# Antibody Fv variants against a BON domain-containing protein

The target is a BON domain-containing protein from Streptosporangiales, possibly a single domain of it.

Target sequence: MDIWDPPHYVAARVQRAIAEDERTNELGIKVDIRGDQLFLRGQVCEEDQRERVAEVAAEAAPGLVVHNEVICVAVGEPGEEELL

Starting Fv: VH: EVQLLESGGGLVQPGGSLRLSCAASGFTFSSFTMSWVRQAPGKGLEWVSSISRHGSYTYYADSVKGRFTISRDNSKNTLYLQMNSLRAEDTAVYYCARLHHQITDRPSIEPVWGQGTTVTVSS VL: QAVLTQPASLSASPGASASLTCTLRSGHNVGDFTVYWYQQKPGSPPQYLLRYYSDSDKQQGSGVPSRFSGSKDASANAGILLISGLQSEDEADYYCMIKGGAISVFGGGTKLTVL

Computed backbone of the complex, before any changes:
């Protein structure tokens, strides 16, 4: 048995923290963890949201290396909805 | 210049208590998970405890769980370790450390160690 | 079983190379972890040398000579610290570390003697 939490448990904790934070709870962010690396993916409308997502993840997954791959896309850009 | 400066070590009897402090400067303290690491005389490095950036999550080595409490005051740039029910095996140099590089879209961040503070638990 | 295993001691001659291993316990893949290396001389705190995750994600510590380098041996499930062109000042204890979330795990350390 390892002395640290399994990646799936940590990913669920991070996902829950993002879902519960008022500034990030509507953003549809994906969390992927491999070893000590954490990857955040998704799209947001403002850079403050992008930064907030990384801050929420870093608090919920202390010690992991956070790769903030969330893309900041200007509001009203029609191409973003078409990519879904 | 990044600095970590521990204080509060000393000689204490078994069963006693001691509170360590670590004053941080030269970086944004509230942006980092912080850790305590100890080293018994002639022995290797042993992680003791870590605390998340805002204090929401704390972690302890099994050897200290229930006896030690890590905390931080981000308004004072200070990390703390409250040590209760001290035992002879807690005798060590205690280092304050910034061991985590957490967000990679920032300039490269190196681990930083303090000078250490010595705790001796002896009758 | 310890999470990280290092040989207790290693000796090498000045000018030679030393390869210090840090073996991760089975059940985990060293390829998934950043391996951190620290040097410690008697009476001093540990000093950061370098970290290695991959060739595209690594860092040499400030002021650390380029003769120190990190790598991984996937078949041994180990991180490797290579010290080439050994000098007498390289005689020290060397620790590896990985992170399991907020938990930092240190190897037992290798005492390197340069003779």
């Amino acid at each position: 048995m390892d002395i640290w939490d399994p990646p799936h448990y940590v990913a669920a904790r991070v996902q829950r923290a993002i879902a519960e934070d008022e500034r990030t709870n509507e953003l549809g962010i994906k969390v992927d963890i491999r070893g000590d690396q954490l990857f955040l993916r998704g799209q947001v409308c403002e850079e403050d949201q992008r930064e907030r997502v990384a801050e929420v993840a870093a608090e919920a997954a202390p010690g992991l290396v956070v790769h903030n791959e969330v893309i900041c896309v200007a509001v009203g850009e029609p191409g973003e909805e078409e990519l879904l | 210049e990044v600095q970590l400066l521990e204080s509060g070590g000393g000689l204490v009897q078994p069963g006693g208590s001691l509170r360590l402090s670590c004053a941080a400067s030269g970086f944004t303290f509230s942006s980092f998970t912080m850790s305590w690491v100890r080293q018994a005389p002639g022995k290797g490095l042993e992680w003791v405890s870590s605390i998340s950036r805002h204090g929401s999550y704390t972690y302890y080595a099994d050897s200290v769980k229930g006896r030690f409490t890590i905390s931080r005051d981000n308004s004072k740039n200070t990390l703390y370790l409250q040590m209760n029910s001290l035992r002879a095996e807690d005798t060590a140099v205690y280092y304050c450390a910034r061991l985590h590089h957490q967000i990679t879209d920032r300039p490269s961040i190196e681990p930083v160690w303090g000078q250490g503070t010595t705790v001796t638990v002896s009758s | 079983q310890a999470v990280l295993t290092q040989p207790a001691s290693l000796s090498a001659s000045p000018g030679a190379s030393a390869s210090l291993t840090c073996t991760l316990r089975s059940g985990h893949n060293v390829g998934d972890f950043t391996v951190y290396w620290y040097q410690q001389k008697p009476g001093s705190p540990p000093q950061y040398l370098l970290r290695y995750y991959s060739d595209s994600d690594k860092q040499q510590g400030s002021g650390v000579p380029s003769r120190f380098s990190g790598s991984k041996d996937a078949s041994a499930n180990a991180g490797i610290l290579l010290i080439s062109g050994l000098q007498s000042e390289d005689e020290a204890d060397y620790y590896c570390m990985i992170k399991g979330g907020a938990i930092s795990v240190f190897g037992g350390g290798t005492k390197l003697t340069v003779l």

The site includes a helix carrying Glu59, the following Pro62 loop and Val66 strand, and two other loops carrying Trp4 and Asp36. Antibody residues are marked HC (heavy chain) or LC (light chain), and unmarked residues are the target's. Numbering is sequential along each chain.

All structures and outcomes here are computed predictions about the interface, not measurements. Each candidate is compared with the baseline, the best design up to that point.

## LC T34A and LC Y36H

LC Thr34 hydrogen-bonds to Gln37 and, through its backbone, to Asp36, while LC Tyr36 grazes Val65. The pair is predicted to be harmless, and the baseline stays. Of these contacts only the backbone bond survives, suggesting that both side chains are dispensable.

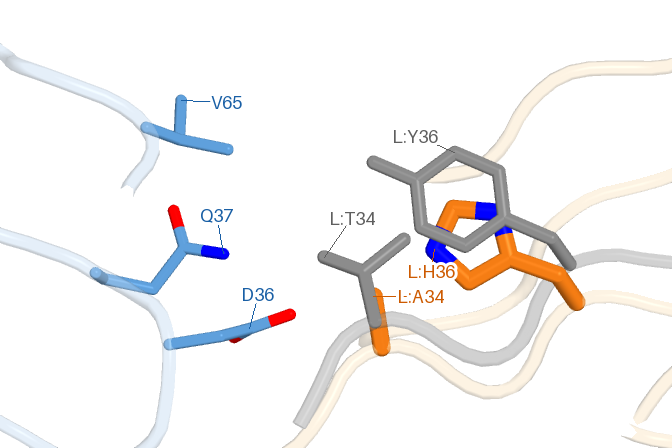
LC T34A and LC Y36H, with old side chains gray, new ones orange, and target Asp36, Gln37 and Val65 blue. Each close-up shows one of several predicted models, with close polar atoms joined by dashes; the text goes by what most predictions agree on, which may be fewer bonds.

## HC S52R

HC Ser52 hydrogen-bonds to Glu59 and rests against Pro62. Predicted binding is far weaker with arginine, which is not kept. The complex cannot be modelled reliably, so crowding by the long side chain is only a guess.

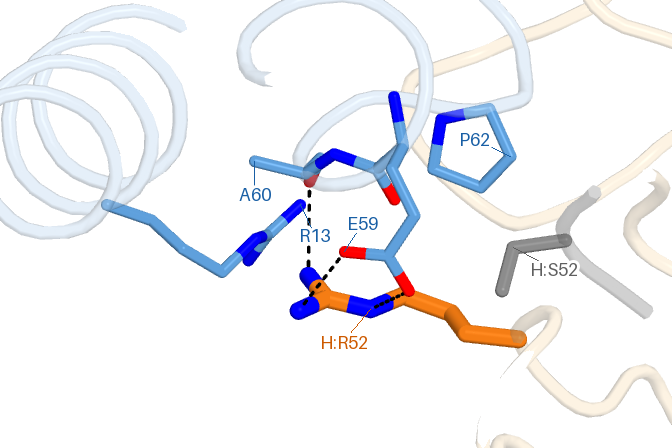
HC S52R with target Arg13, Glu59, Ala60 and Pro62.

## HC Y57E and LC Y53T

HC Tyr57 lies against Arg13, Glu59 and Ala60, and LC Tyr53 against Gln37. Predicted affinity is about the same, so the baseline holds. Both replacements make only glancing contact, which implies that neither ring is essential.

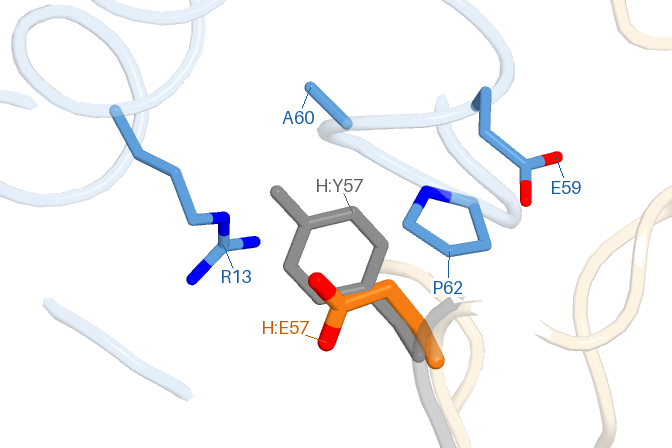
HC Y57E with target Arg13, Glu59, Ala60 and Pro62.

## HC H54L and HC Q102T

HC His54 touches Glu59 and bonds to it through its backbone, while HC Gln102 pairs backbone to backbone with Val66. These mutations are expected to leave affinity unchanged and are not adopted. The same contacts persist, probably because main-chain bonds can accommodate different side chains.

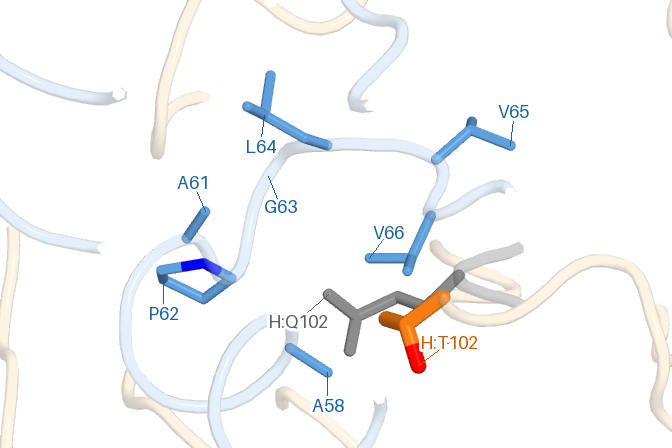
HC Q102T with target Ala58 and Ala61 through Val66.

## LC F33Y and LC G101N

LC Phe33 sits against Trp4, Gly35 and Asp36, whereas LC Gly101 only brushes Pro62, Gly63 and Leu64. Predicted binding is stronger, and this candidate becomes the baseline.

The tyrosine keeps the ring contacts. The asparagine hydrogen-bonds to Asp5 and Arg13 and touches Val10, while HC Thr33 and HC Gln102 gain bonds to the Pro62 backbone. An amide reaching additional polar partners may explain the gain, but neither mutation is tested alone.

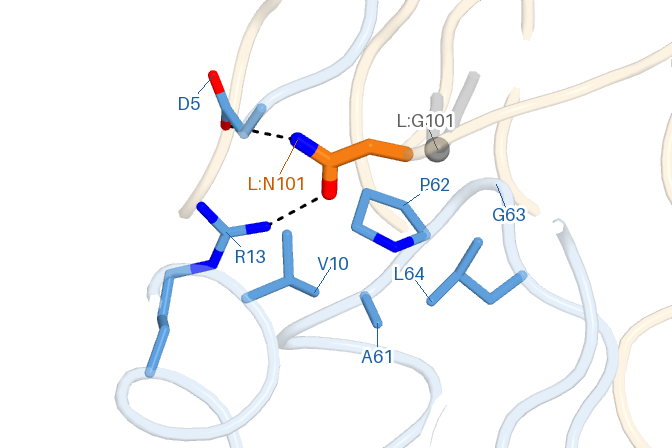
LC G101N with target Asp5, Val10, Arg13 and the Pro62 loop.

## HC H100D and HC R106Y

In this baseline, HC His100 bonds to the Pro62 backbone and touches Gly63, and HC Arg106 forms a salt bridge with Glu55. Predicted affinity hardly moves, and neither mutation is kept. Both polar links give way to faint contacts, so they appear to contribute little.

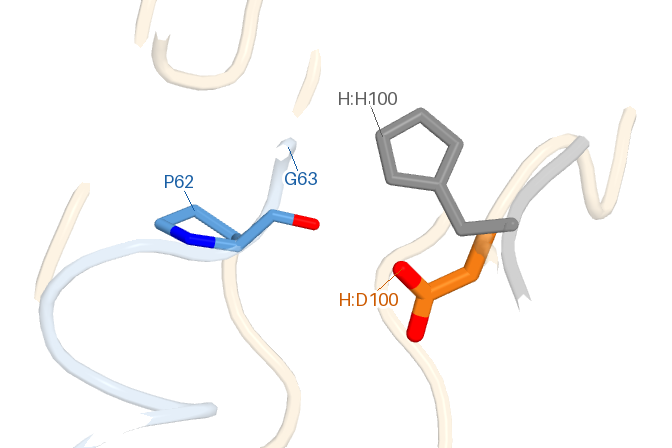
HC H100D with target Pro62 and Gly63.

## HC S52G

This mutation removes the HC Ser52 side chain, which bonds to Glu59 and touches Pro62. It is predicted to be harmful and is dropped. Glu59 loses the serine's bond along with backbone bonds from HC Arg53, HC His54 and HC Ser56. The small hydroxyl probably organizes the whole loop around the carboxylate.

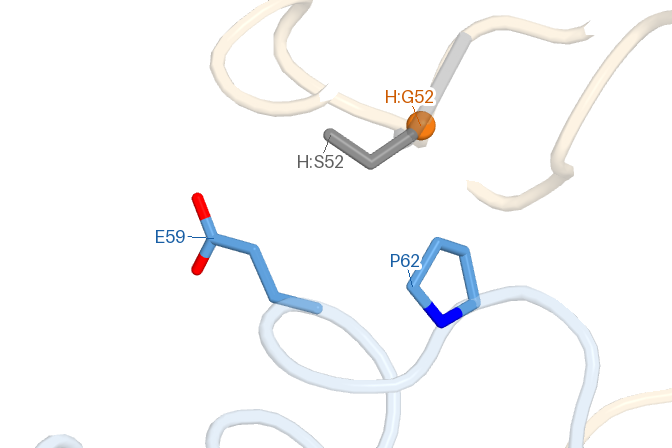
HC S52G with target Glu59 and Pro62.

## LC I103L and LC S104N

LC Ile103 rests on Ile3, while LC Ser104 has no lasting target contact. Predicted binding is similar, leaving the baseline in place. Leucine still meets Ile3 and asparagine finds no steady partner, consistent with one aliphatic side chain standing in for another.

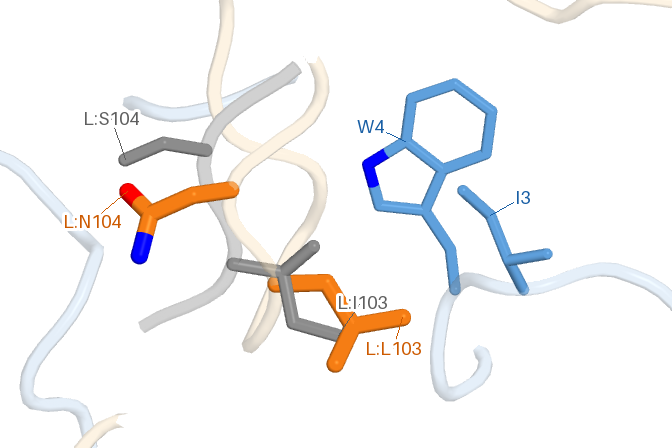
LC I103L and LC S104N with target Ile3 and Trp4.

## HC Y57P

Proline replaces the HC Tyr57 ring that lies along Arg13, Glu59 and Ala60. This is expected to reduce affinity sharply, and the baseline stays. The proline touches Pro62 instead, HC Thr33 loses Pro62, and HC Ser52 loses its Glu59 bond. Since glutamate is tolerated here, proline's constrained backbone is a likelier cause than the missing ring.

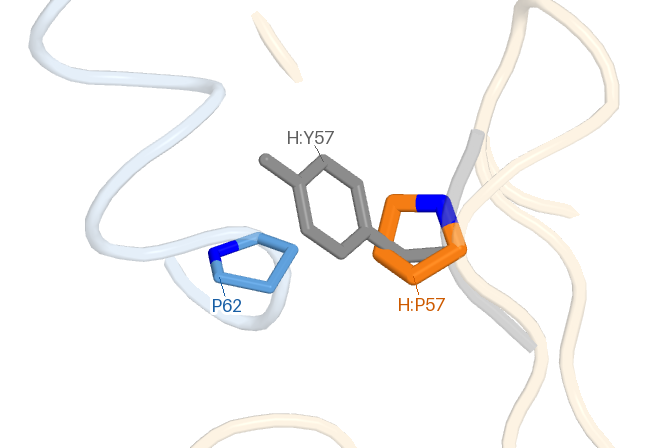
HC Y57P with target Pro62, the old binder overlaid on the new pose.

## LC Y33D

LC Tyr33 covers Trp4, Gly35 and Asp36. With aspartate, predicted affinity is lower, so tyrosine remains. The ring contacts disappear and a negative charge sits near Asp36. Lost packing and repulsion may both contribute.

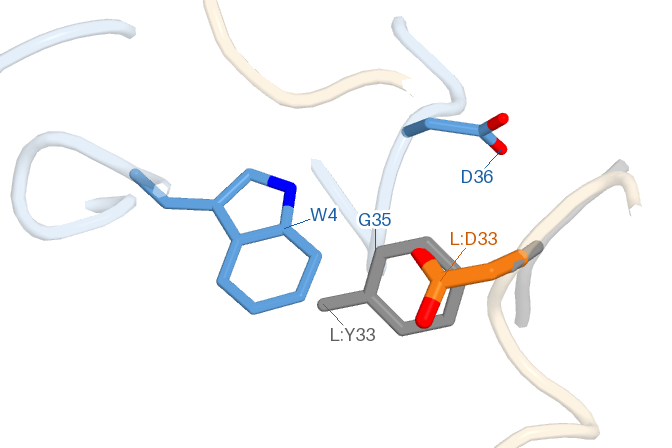
LC Y33D with target Trp4, Gly35 and Asp36.

## HC Y57F and HC Y59F

HC Tyr57 contacts Arg13, Glu59 and Ala60, and HC Tyr59 bonds to Arg13 and touches Pro62. Removing both hydroxyls is predicted to be harmless, though the change is not carried forward. The rings keep their neighbours, so the lost hydrogen bond to Arg13 seems optional.

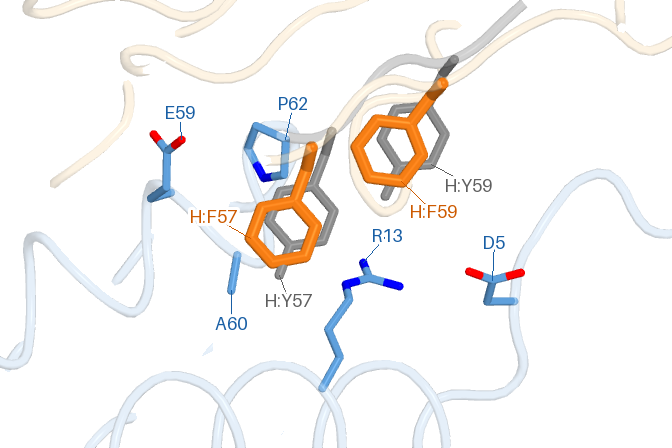
HC Y57F and HC Y59F with target Arg13, Glu59, Ala60 and Pro62.

## HC S52R with LC F33Y and LC G101N in place

HC Ser52 still bonds to Glu59 and touches Pro62 in this baseline. Arginine is again predicted to be very harmful and is discarded. It reaches Pro62 and the Ala60 backbone but brings positive charge near Arg13. HC Arg53 and HC His54 lose their backbone bonds to Glu59. Repulsion and a disturbed loop probably outweigh a new salt bridge from HC Arg53 to Glu59.

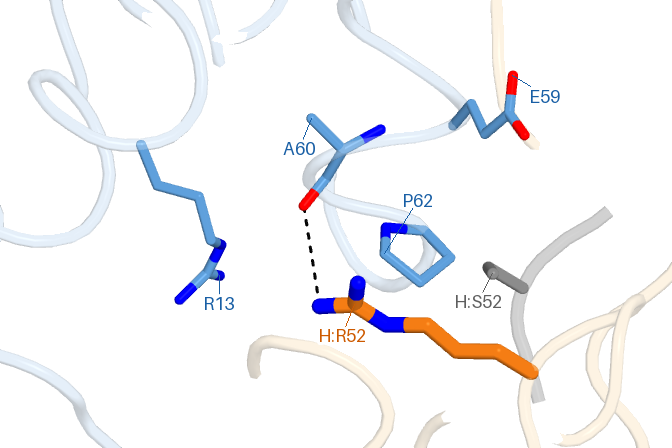
HC S52R with target Arg13, Glu59, Ala60 and Pro62.

## LC D32E and LC A102G

LC Asp32 shares a backbone bond with Asp36, and LC Ala102 leans on Pro62. Together the mutations are expected to enhance affinity, and both enter the baseline.

Glutamate keeps the Asp36 bond, while glycine pairs with the Pro62 backbone. Elsewhere, LC Thr34 gains a bond to Asp36, but the bond from LC Asn101 to Asp5 and two HC bonds to Pro62 are lost. Removing a methyl may let the loop approach Pro62 more closely, although the two mutations' effects cannot be separated.

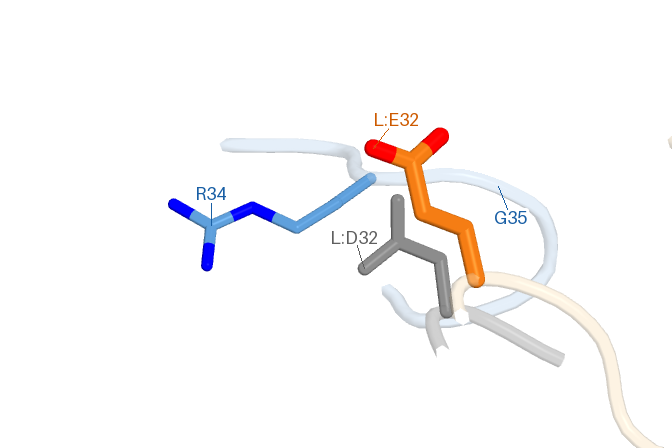
LC D32E with target Arg34 and Gly35.

## HC R106N

HC Arg106 forms a salt bridge with Glu55. Predicted binding is essentially unchanged with asparagine, and the baseline holds. The new residue has no steady target contact, further suggesting that this bridge adds little.

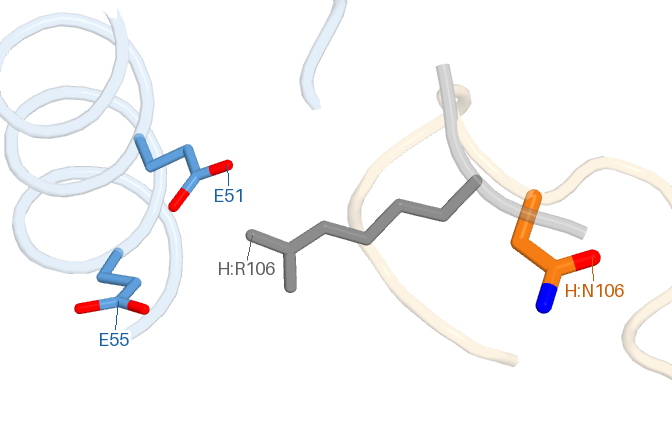
HC R106N with target Glu51 and Glu55.

## LC E32L and LC T34Q

LC Glu32 and LC Thr34 both bond to Asp36 through their backbones, and the threonine hydroxyl reaches Asp36 and Gln37. The pair is predicted to be harmless and is not adopted. Only the backbone bonds remain, and they appear sufficient.

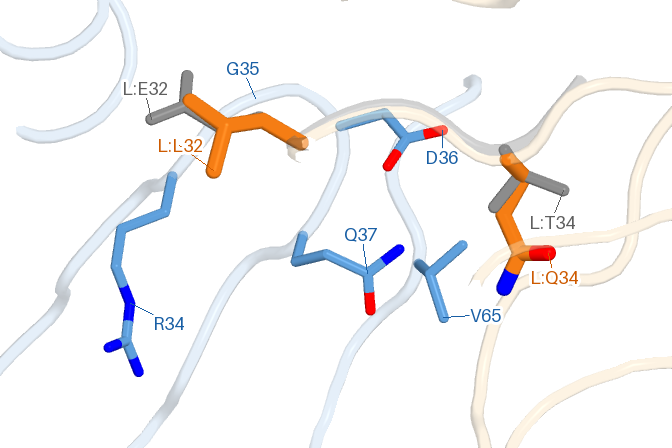
LC E32L and LC T34Q with target Arg34 through Gln37 and Val65.

## HC H101P and HC I103L

HC His101 touches Pro62 and bonds to the Gly63 backbone, while HC Ile103 sits against Ala54 and Val66. Predicted affinity stays level, and the baseline is retained. Proline merely skims Val65, but leucine keeps both hydrophobic contacts. This loop position apparently accommodates proline and can spare the histidine's bond.

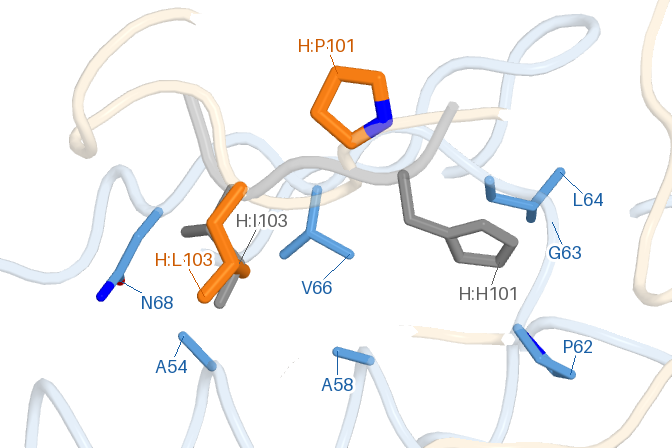
HC H101P and HC I103L with target Ala54, Pro62, Gly63 and Val66.

## HC L99D

HC Leu99 makes no persistent contact with the target. Aspartate is predicted to be helpful and joins the baseline.

It only grazes Gly63, so direct contact does not explain the gain. Nearby, HC Gln102 now touches Ala58 and bonds to the Ala58 and Ala61 backbones, while HC Ile103 loses Val66 and HC Arg106 loses its salt bridge. The mutation may act by reshaping CDR-H3.

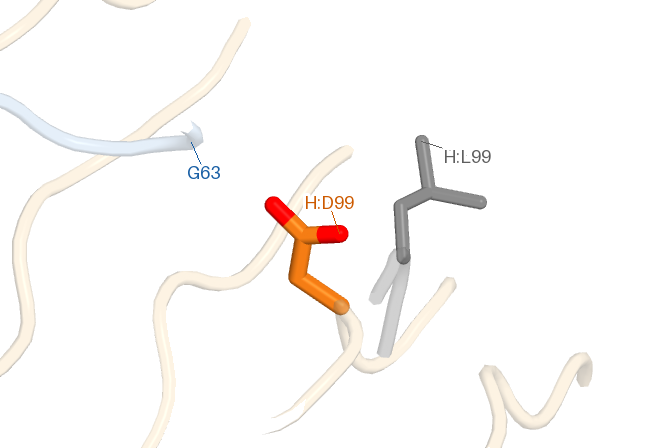
HC L99D with target Gly63.

## The resulting design

The best design overall carries HC L99D, LC D32E, LC F33Y, LC G101N and LC A102G. Its predicted binding is far stronger than that of the starting Fv, and its interface is modelled with confidence.

Final Fv: VH: EVQLLESGGGLVQPGGSLRLSCAASGFTFSSFTMSWVRQAPGKGLEWVSSISRHGSYTYYADSVKGRFTISRDNSKNTLYLQMNSLRAEDTAVYYCARDHHQITDRPSIEPVWGQGTTVTVSS VL: QAVLTQPASLSASPGASASLTCTLRSGHNVGEYTVYWYQQKPGSPPQYLLRYYSDSDKQQGSGVPSRFSGSKDASANAGILLISGLQSEDEADYYCMIKGNGISVFGGGTKLTVL

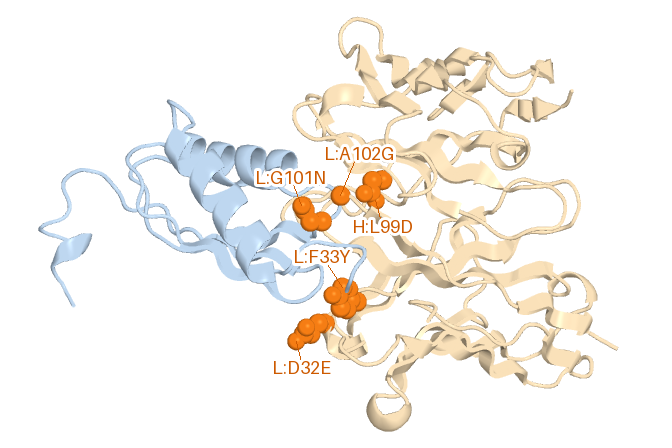
The whole final complex, with the target pale blue, the binder pale orange, and side chains that differ from the start as orange spheres.

## What this target wants from a binder

The predictions favor a CDR-H2 loop that cradles Glu59 in hydrogen bonds, with a small hydroxyl-bearing serine at HC 52. They also favor an aromatic ring at LC 33 against Trp4, Gly35 and Asp36. Aliphatic side chains at LC 98, 103 and 105 complete the modelled packing around Ile3 and Trp4.

Near the Pro62 loop, the favored residues are aspartate at HC 99, asparagine at LC 101 and glycine at LC 102, though the last two are each tested only alongside another mutation. Backbone bonds tie HC 102 and 104 to Val66, and LC 32 and 34 to Asp36. Of those four positions, the three that are varied accept quite different side chains. The salt bridge to Glu55 and the hydroxyls at HC 57 and 59 appear optional.

The predictions argue against arginine or glycine at HC 52, proline at HC 57, and a negative charge at LC 33 beside Asp36.